# A minibinder interface on a DUF4406 domain-containing protein

The surface covered by this binder is formed by two stretches of a DUF4406 domain-containing protein from Bacillota. One runs from a loop into a helix bearing a tyrosine. The other is a longer loop that mixes hydrophobic and polar side chains, with another helical tyrosine nearby. All structures and binding effects here are predictions from modelled interfaces, not measurements.

Target sequence: MKKIFASLPMAGKSYAEIRKGQESLLRKAKDILGEPVELIESLFTDAPNGSAPLWYLARSLELLSSADYVIFADGWATARGCRIEHRCAVEYGIKILGEEG

Starting binder: QLLDRLYNFYQRYPPNNLDDLQEMLRELAERSGLDDEERALFARLQQLIRQAARDIDDYEDRQGYINYFMRFVRQLAREEQQ

Predicted structure:
């Protein structure tokens, strides 16, 4: 199955809102690709107590590097982490679903 | 250890309601590979949440319970580390 990294703004969102956004992105990815897809798990359960935002971003970039495709939620550009993930995808050639570039 | 992970997960991705909290516990348990003692602990935690869902109808009271529950989790996590 193709592995999908889903990038979406998370600040100020509840657990349920984040999961719903991920499900929506995964469904969109499946529709675009026309084949089975699986979500790369990015809600980390092993973060040390008090981990900084950069720790979470570093873990996300590690997962992005292993993805077959990345997909970005509408409004991704409003979130610092999404902007960095997007730049990395562009610069390192990770295929972005739903974009010309 | 395990309780620290739950508390960190809660702080990062706060639940809106008891159903969310229950789902968070279920997912954490699935992804953590719990031993028998940890499974028993999580089963007791889930039972407390199910009991609260049956006994508490008011939205604000349910939110208060979530805050209480997570303070309890934090205290237990601190005791395990000492």
């Amino acid at each position: 199955m193709k592995k999908i990294f889903a990038s979406l703004p998370m600040a100020g969102k509840s657990y349920a809102e984040i999961r719903k956004g991920q499900e929506s992105l995964l469904r969109k990815a499946k529709d675009i690709l026309g084949e089975p897809v699986e979500l790369i798990e990015s809600l980390f359960t092993d973060a040390p107590n008090g981990s900084a935002p950069l720790w979470y971003l570093a873990r996300s970039l590690e997962l992005l590097s292993s993805a077959d495709y990345v997909i970005f939620a509408d409004g991704w550009a409003t979130a610092r982490g999404c902007r960095i993930e997007h730049r990395c995808a562009v610069e390192y050639g990770i295929k972005i679903l739903g974009e010309e570039g | 250890q395990l309780l620290d992970r739950l508390y960190n997960f809660y702080q990062r991705y706060p639940p809106n309601n008891l159903d969310d909290l229950q789902e968070m516990l279920r997912e954490l348990a699935e992804r953590s590979g719990l031993d028998d003692e940890e499974r028993a602990l999580f089963a007791r935690l889930q039972q407390l949440i199910r009991q609260a869902a049956r006994d508490i109808d008011d939205y604000e009271d349910r939110q208060g319970y979530i805050n209480y529950f997570m303070r309890f989790v934090r205290q237990l996590a601190r005791e395990e580390q000492q």

The binder's helix 1 lies along the target's long loop, E41 to N49, and reaches target Y56. The binder's connecting loop and helix 2 gather around target Y15, and helix 2 also meets the long loop. Each trial applies one or more swaps to the incumbent, the best design so far. Swaps always refer to binder residues.

## Contacts along the target's long loop

In trial 1, N8I is predicted to strengthen binding. The asparagine in helix 1 hydrogen-bonds to the backbone of target A47 and rests against target N49, whereas isoleucine keeps only the N49 contact. Binder Y13 meanwhile leaves target I18 and gains a hydrogen bond to the backbone of target F44, so the benefit may be indirect. N8I is carried forward.

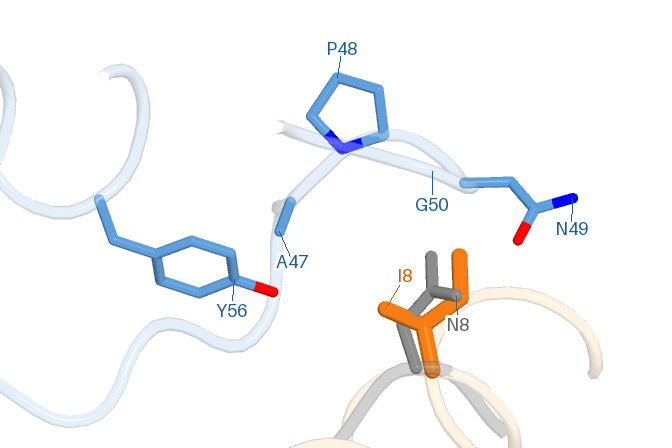
N8I beside target A47, P48 and N49, with the old side chain in gray, the new one in orange and target residues in blue. Each close-up shows one of several predicted models, with close polar atoms joined by dashes; a bond that most other predictions lack is treated as absent in the text.

Trial 2, Y13T + R31E, ranks far worse, and the variant cannot be placed reliably on the target. Threonine probably lacks the reach of the loop tyrosine, which touches target Y15, L43 and F44. In helix 2, glutamate would put a like charge where R31 pairs with target E41. Either swap could be responsible.

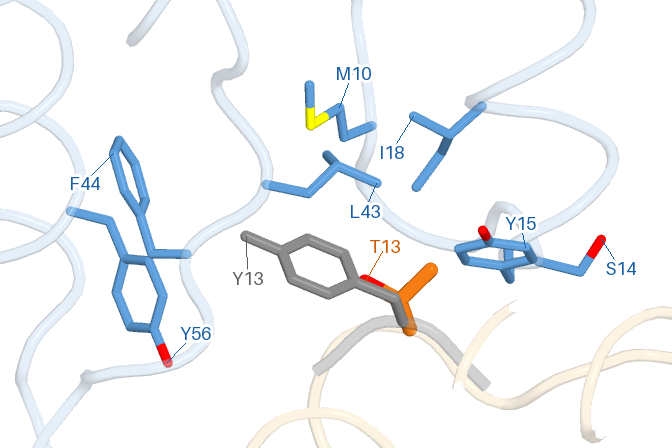
Y13T laid onto the incumbent's pose, near target Y15, L43 and F44.

With R31M alone, trial 3 is predicted to bind more weakly. Methionine still lies against target E41 and T45, but loses the salt bridge to E41 and the hydrogen bond to the backbone of target L43. Those polar links seem to outweigh the relief of removing a positive charge near target R19.

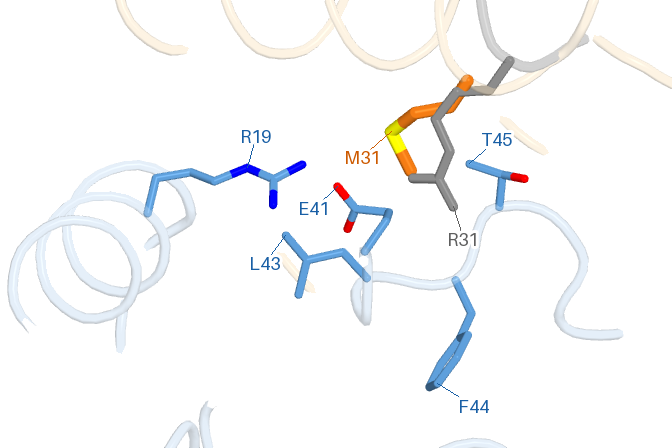
R31M among target R19, E41, L43 and T45.

The calculation strongly disfavors R5L in trial 4. This helix 1 arginine only grazes target T45 and D46, yet leucine leaves no credible binding arrangement. Charge attraction to D46 may matter, although such light contacts do not explain so large an effect.

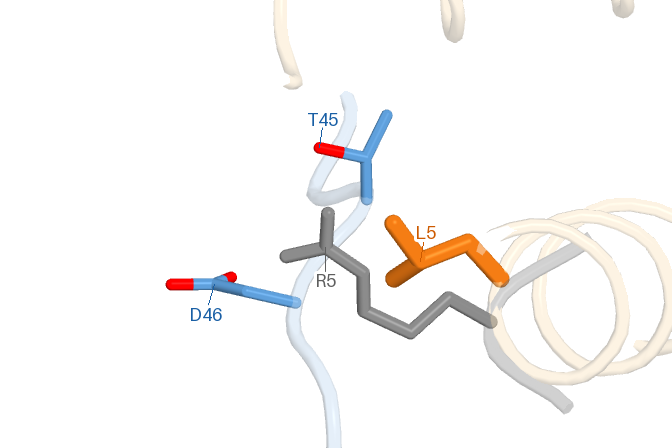
R5L laid onto the incumbent's pose, beside target T45 and D46.

## The region around target Y15 and its flanks

Trial 5 combines Y13F + N16K + E27F and ranks better. F13 cannot make the tyrosine's hydrogen bond, but its ring contacts target M10, S14, Y15, I18 and L43. In the same binder loop, K16 trades a hydrogen bond with target S14 for one to the backbone of target G12 and a salt bridge with target E17.

In helix 2, E27F gives up a hydrogen bond to target Y15 and a salt bridge with target R19. It also removes a negative charge near target E41, and lays a ring across Y15, E41, L43 and T45. Broader nonpolar contact and less repulsion are plausible benefits, but no swap can be credited alone. All three enter the incumbent.

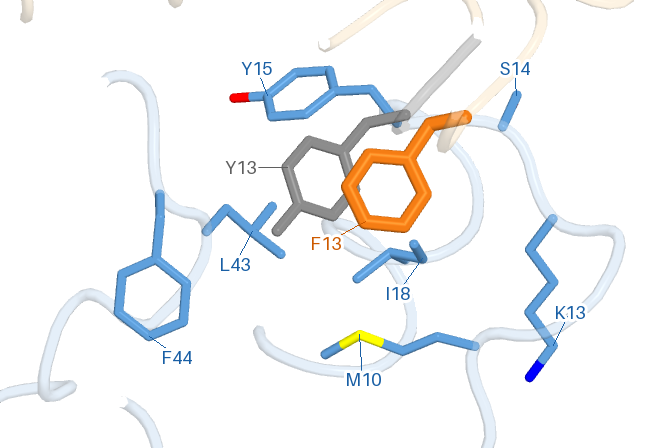
Y13F amid target M10, S14, Y15, I18 and L43.

Trial 6, I8N + F13Y, restores two starting residues and is predicted to bind much more tightly. N8 hydrogen-bonds to target N49 and the backbone of target A47, where isoleucine merely touched N49. Y13 covers less of the target than phenylalanine but regains its bond to the backbone of target F44. Binder P14 also recovers a main-chain hydrogen bond with target Y15, and binder D4 comes against target N49.

These bonds may hold both helix 1 and the binder's loop in register. Both reversions are kept, showing that a swap favored in one background can be worth revisiting in another.

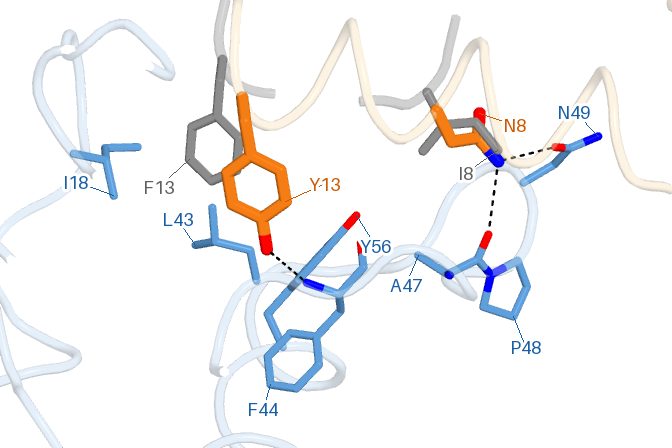
F13Y and I8N with target L43, F44, A47 and N49.

F9M + R12Q + F27M, in trial 7, is predicted to impair binding severely. In helix 1, M9 exchanges the ring's contact with target F44 for one with target Y15, and Q12 adds a hydrogen bond to target Y56. M27 leaves target E41, keeps T45 and reaches Y15, R19 and L43. However, binder N8 and Y13 lose their bonds to target N49 and F44, respectively, which suggests that the added contacts are a poor exchange.

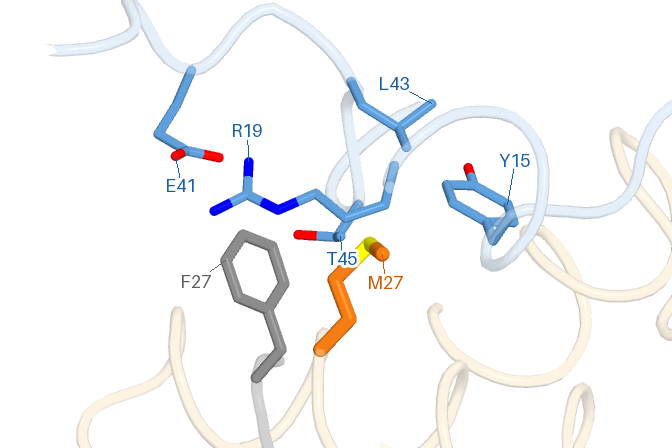
F27M near target Y15, R19, E41, L43 and T45.

Trial 8 makes R12K + D20R and ranks much worse, with no dependable model of the complex. Lysine keeps the charge of R12 but lacks its flat guanidinium group for contact with target Y56. In helix 2, D20 sits against target Y15 and A16 and hydrogen-bonds to the A16 backbone, a role that a long, positive arginine is unlikely to fill. The two effects cannot be separated.

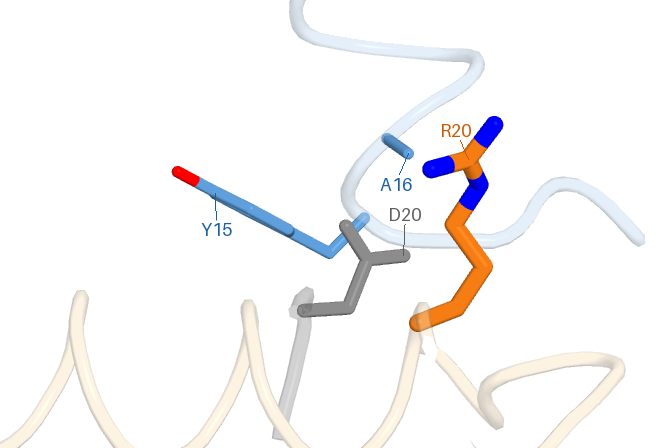
D20R beside target Y15 and A16.

Much weaker binding is predicted for R5K + Y13F in trial 9. In this incumbent, R5 hydrogen-bonds to the backbone of target T45 and touches target D46, whereas lysine only leans on T45. F13 again spreads toward target M10, S14 and I18 at the expense of the F44 bond, and binder N8 loses its bonds to target A47 and N49. Binder K16 pairs with target E17 again, which evidently does not compensate.

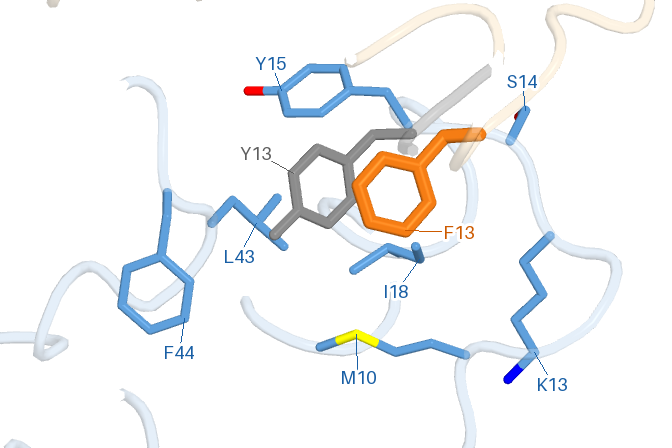
Y13F near target M10, Y15, I18, L43 and F44.

In trial 10, P14Q is heavily disfavored by the calculation. The loop proline makes a main-chain hydrogen bond with target Y15, while glutamine just brushes target S14 and Y15. Proline restricts backbone rotation, so it probably holds the loop in the shape that this bond requires.

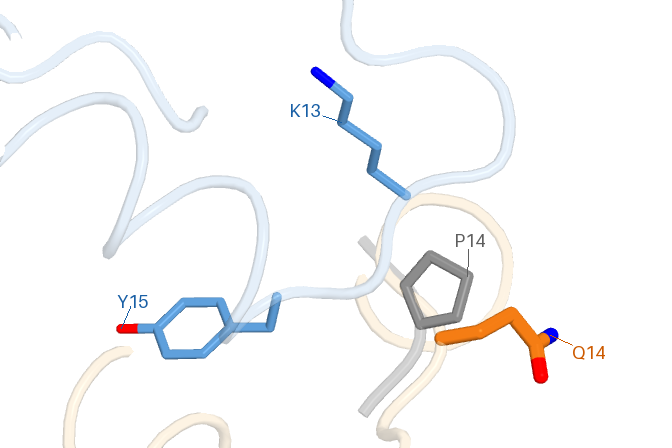
P14Q beside target K13 and Y15.

Trial 11, D20R + L28K, also ranks far worse, and its placement on the target is unresolved. Besides replacing the aspartate at target A16, it puts a charge where helix 2 presents leucine to target T45. Burying that charge could be costly. D20R appears in two poor variants, but never by itself.

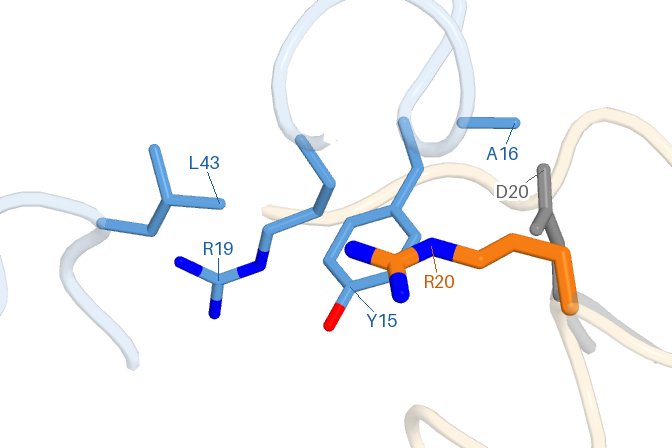
D20R laid onto the incumbent's pose, near target Y15, A16 and R19.

## Helix 1 and its neighbours across the interface

R12M is predicted to weaken binding sharply in trial 12. Methionine touches target Y56 just as arginine does, but binder D4 and N8 lose their contact and hydrogen bond, respectively, with target N49. Arginine may help to seat helix 1 in a way that simple contact with Y56 does not.

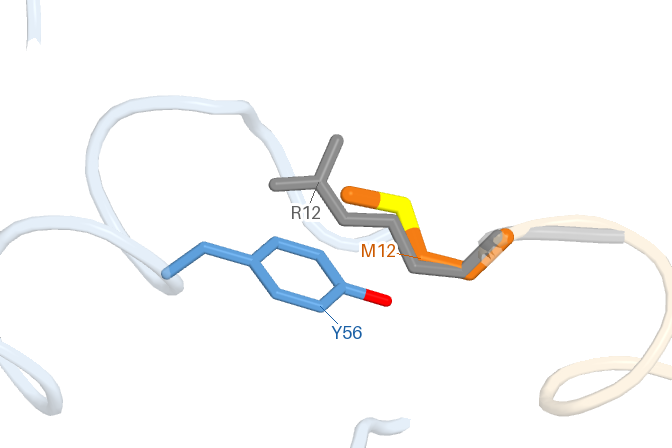
R12M against target Y56.

For trial 13, F9M + Y13L + E23D ranks far below the incumbent. M9 again leaves target F44 for Y15. L13 touches target S14 and Y15 but loses L43 and the F44 hydrogen bond, and the shorter D23 in helix 2 moves from target Y15 to A16. The main-chain bond between binder P14 and target Y15 also disappears, suggesting that the smaller side chains together support the loop less well.

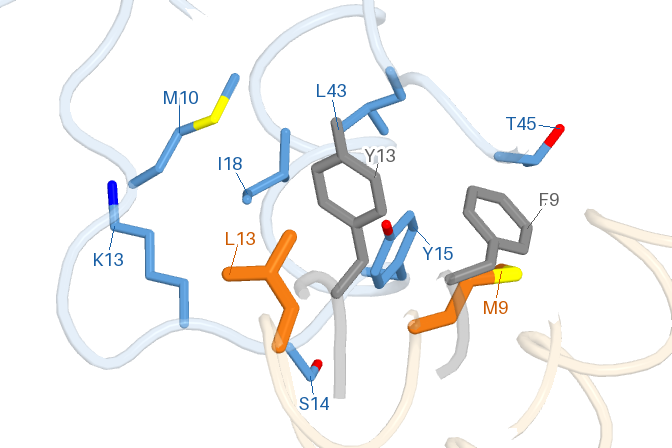
Y13L and F9M with target S14, Y15, L43 and T45.

Trial 14, N8L + D20L, is strongly disfavored and yields no trustworthy complex. Leucine side chains cannot reproduce the hydrogen bonds of N8 to target A47 and N49, or of D20 to target A16. Since isoleucine at position 8 was favored earlier, nonpolar character there is not a sufficient explanation.

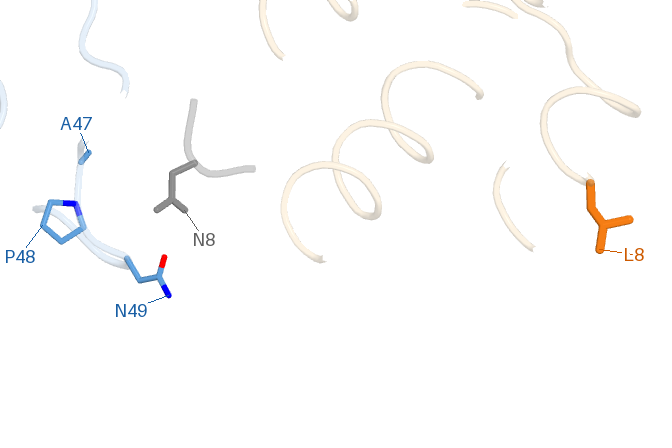
N8L laid onto the incumbent's pose, beside target A47, P48 and N49.

The conservative swaps of trial 15, D4E + F9L + K16R, are predicted to impair binding greatly. In the incumbent, D4 touches target N49, F9 touches target F44 and T45, and K16 touches target S14. The variant's position is too uncertain to assign new contacts. Charges are unchanged, so side-chain shape is the likelier cause.

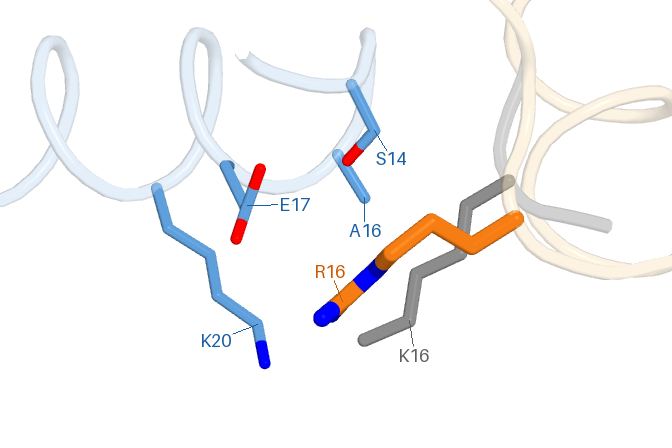
K16R near target S14, A16, E17 and K20.

Trial 16 introduces D4S + R12I and ranks much worse, again without a well-defined complex. Both side chains become shorter and uncharged, and may no longer reach target N49 and Y56, respectively.

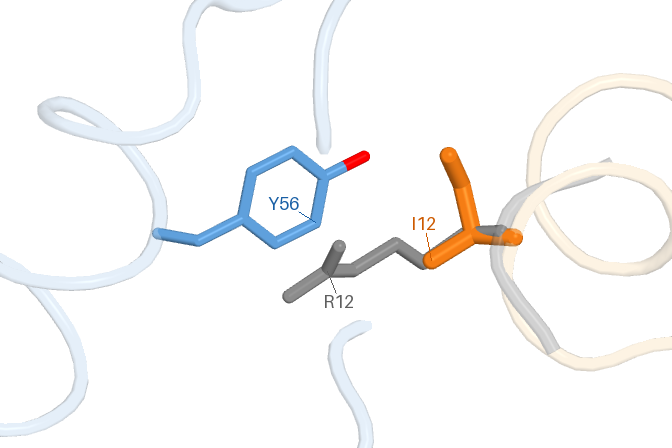
R12I beside target Y56.

In trial 17, R12Y is predicted to bind far more weakly. Tyrosine contacts target Y56 as arginine does, and nothing else changes, so the contacts do not account for the result. An attraction between arginine's positive charge and the Y56 ring is one possibility.

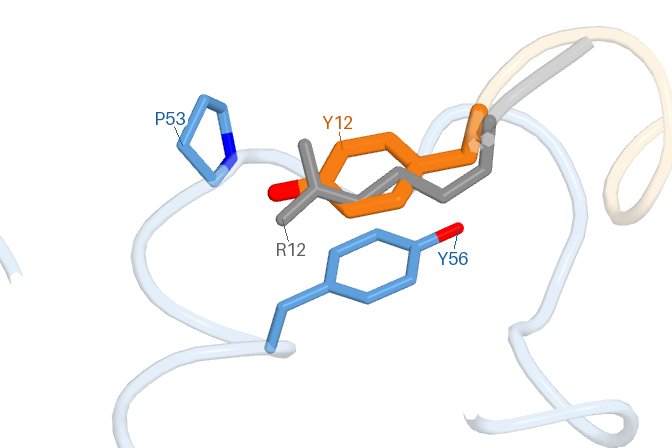
R12Y near target P53 and Y56.

## The overall interface

The best design is that of trial 6, which ranks far better than the start and has a confidently predicted interface. It differs from the start only by N16K + E27F, whose separate contributions are untested.

Final binder: QLLDRLYNFYQRYPPKNLDDLQEMLRFLAERSGLDDEERALFARLQQLIRQAARDIDDYEDRQGYINYFMRFVRQLAREEQQ

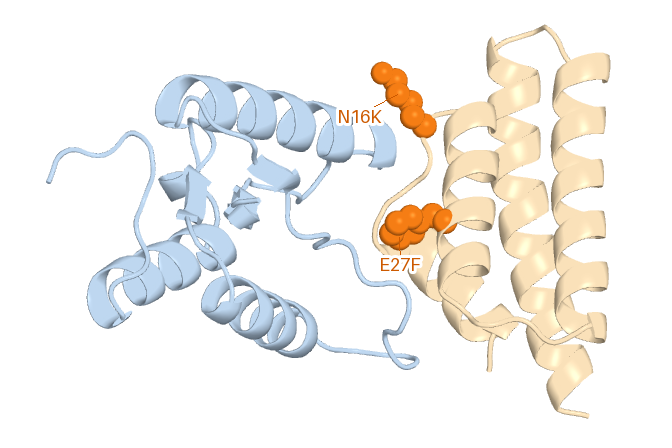
The final complex, with the target in pale blue, the binder in pale orange and the side chains that differ from the start as orange spheres.

Along the target's long loop, the predictions favor hydrogen bonds from binder R5 to the T45 backbone, N8 to N49 and the A47 backbone, and Y13 to the F44 backbone. Nonpolar binder side chains lie beside these, with F9 on target F44 and T45, F27 on E41 and T45, and L28 on T45. Around target Y15, the favored binder has a rigid P14, a short polar D20 bonding to target A16, and E23 and M24 against the ring, with K16 at target S14. The calculation most clearly supports arginine at binder positions 5 and 12 and proline at 14, along with arginine over methionine at 31 in an earlier background. Evidence for most other positions comes from combined swaps or contacts alone.

The predictions argue against replacing those arginines with hydrophobic residues, loosening the binder's loop, or giving up the final design's hydrogen bonds to the target backbone for broader packing.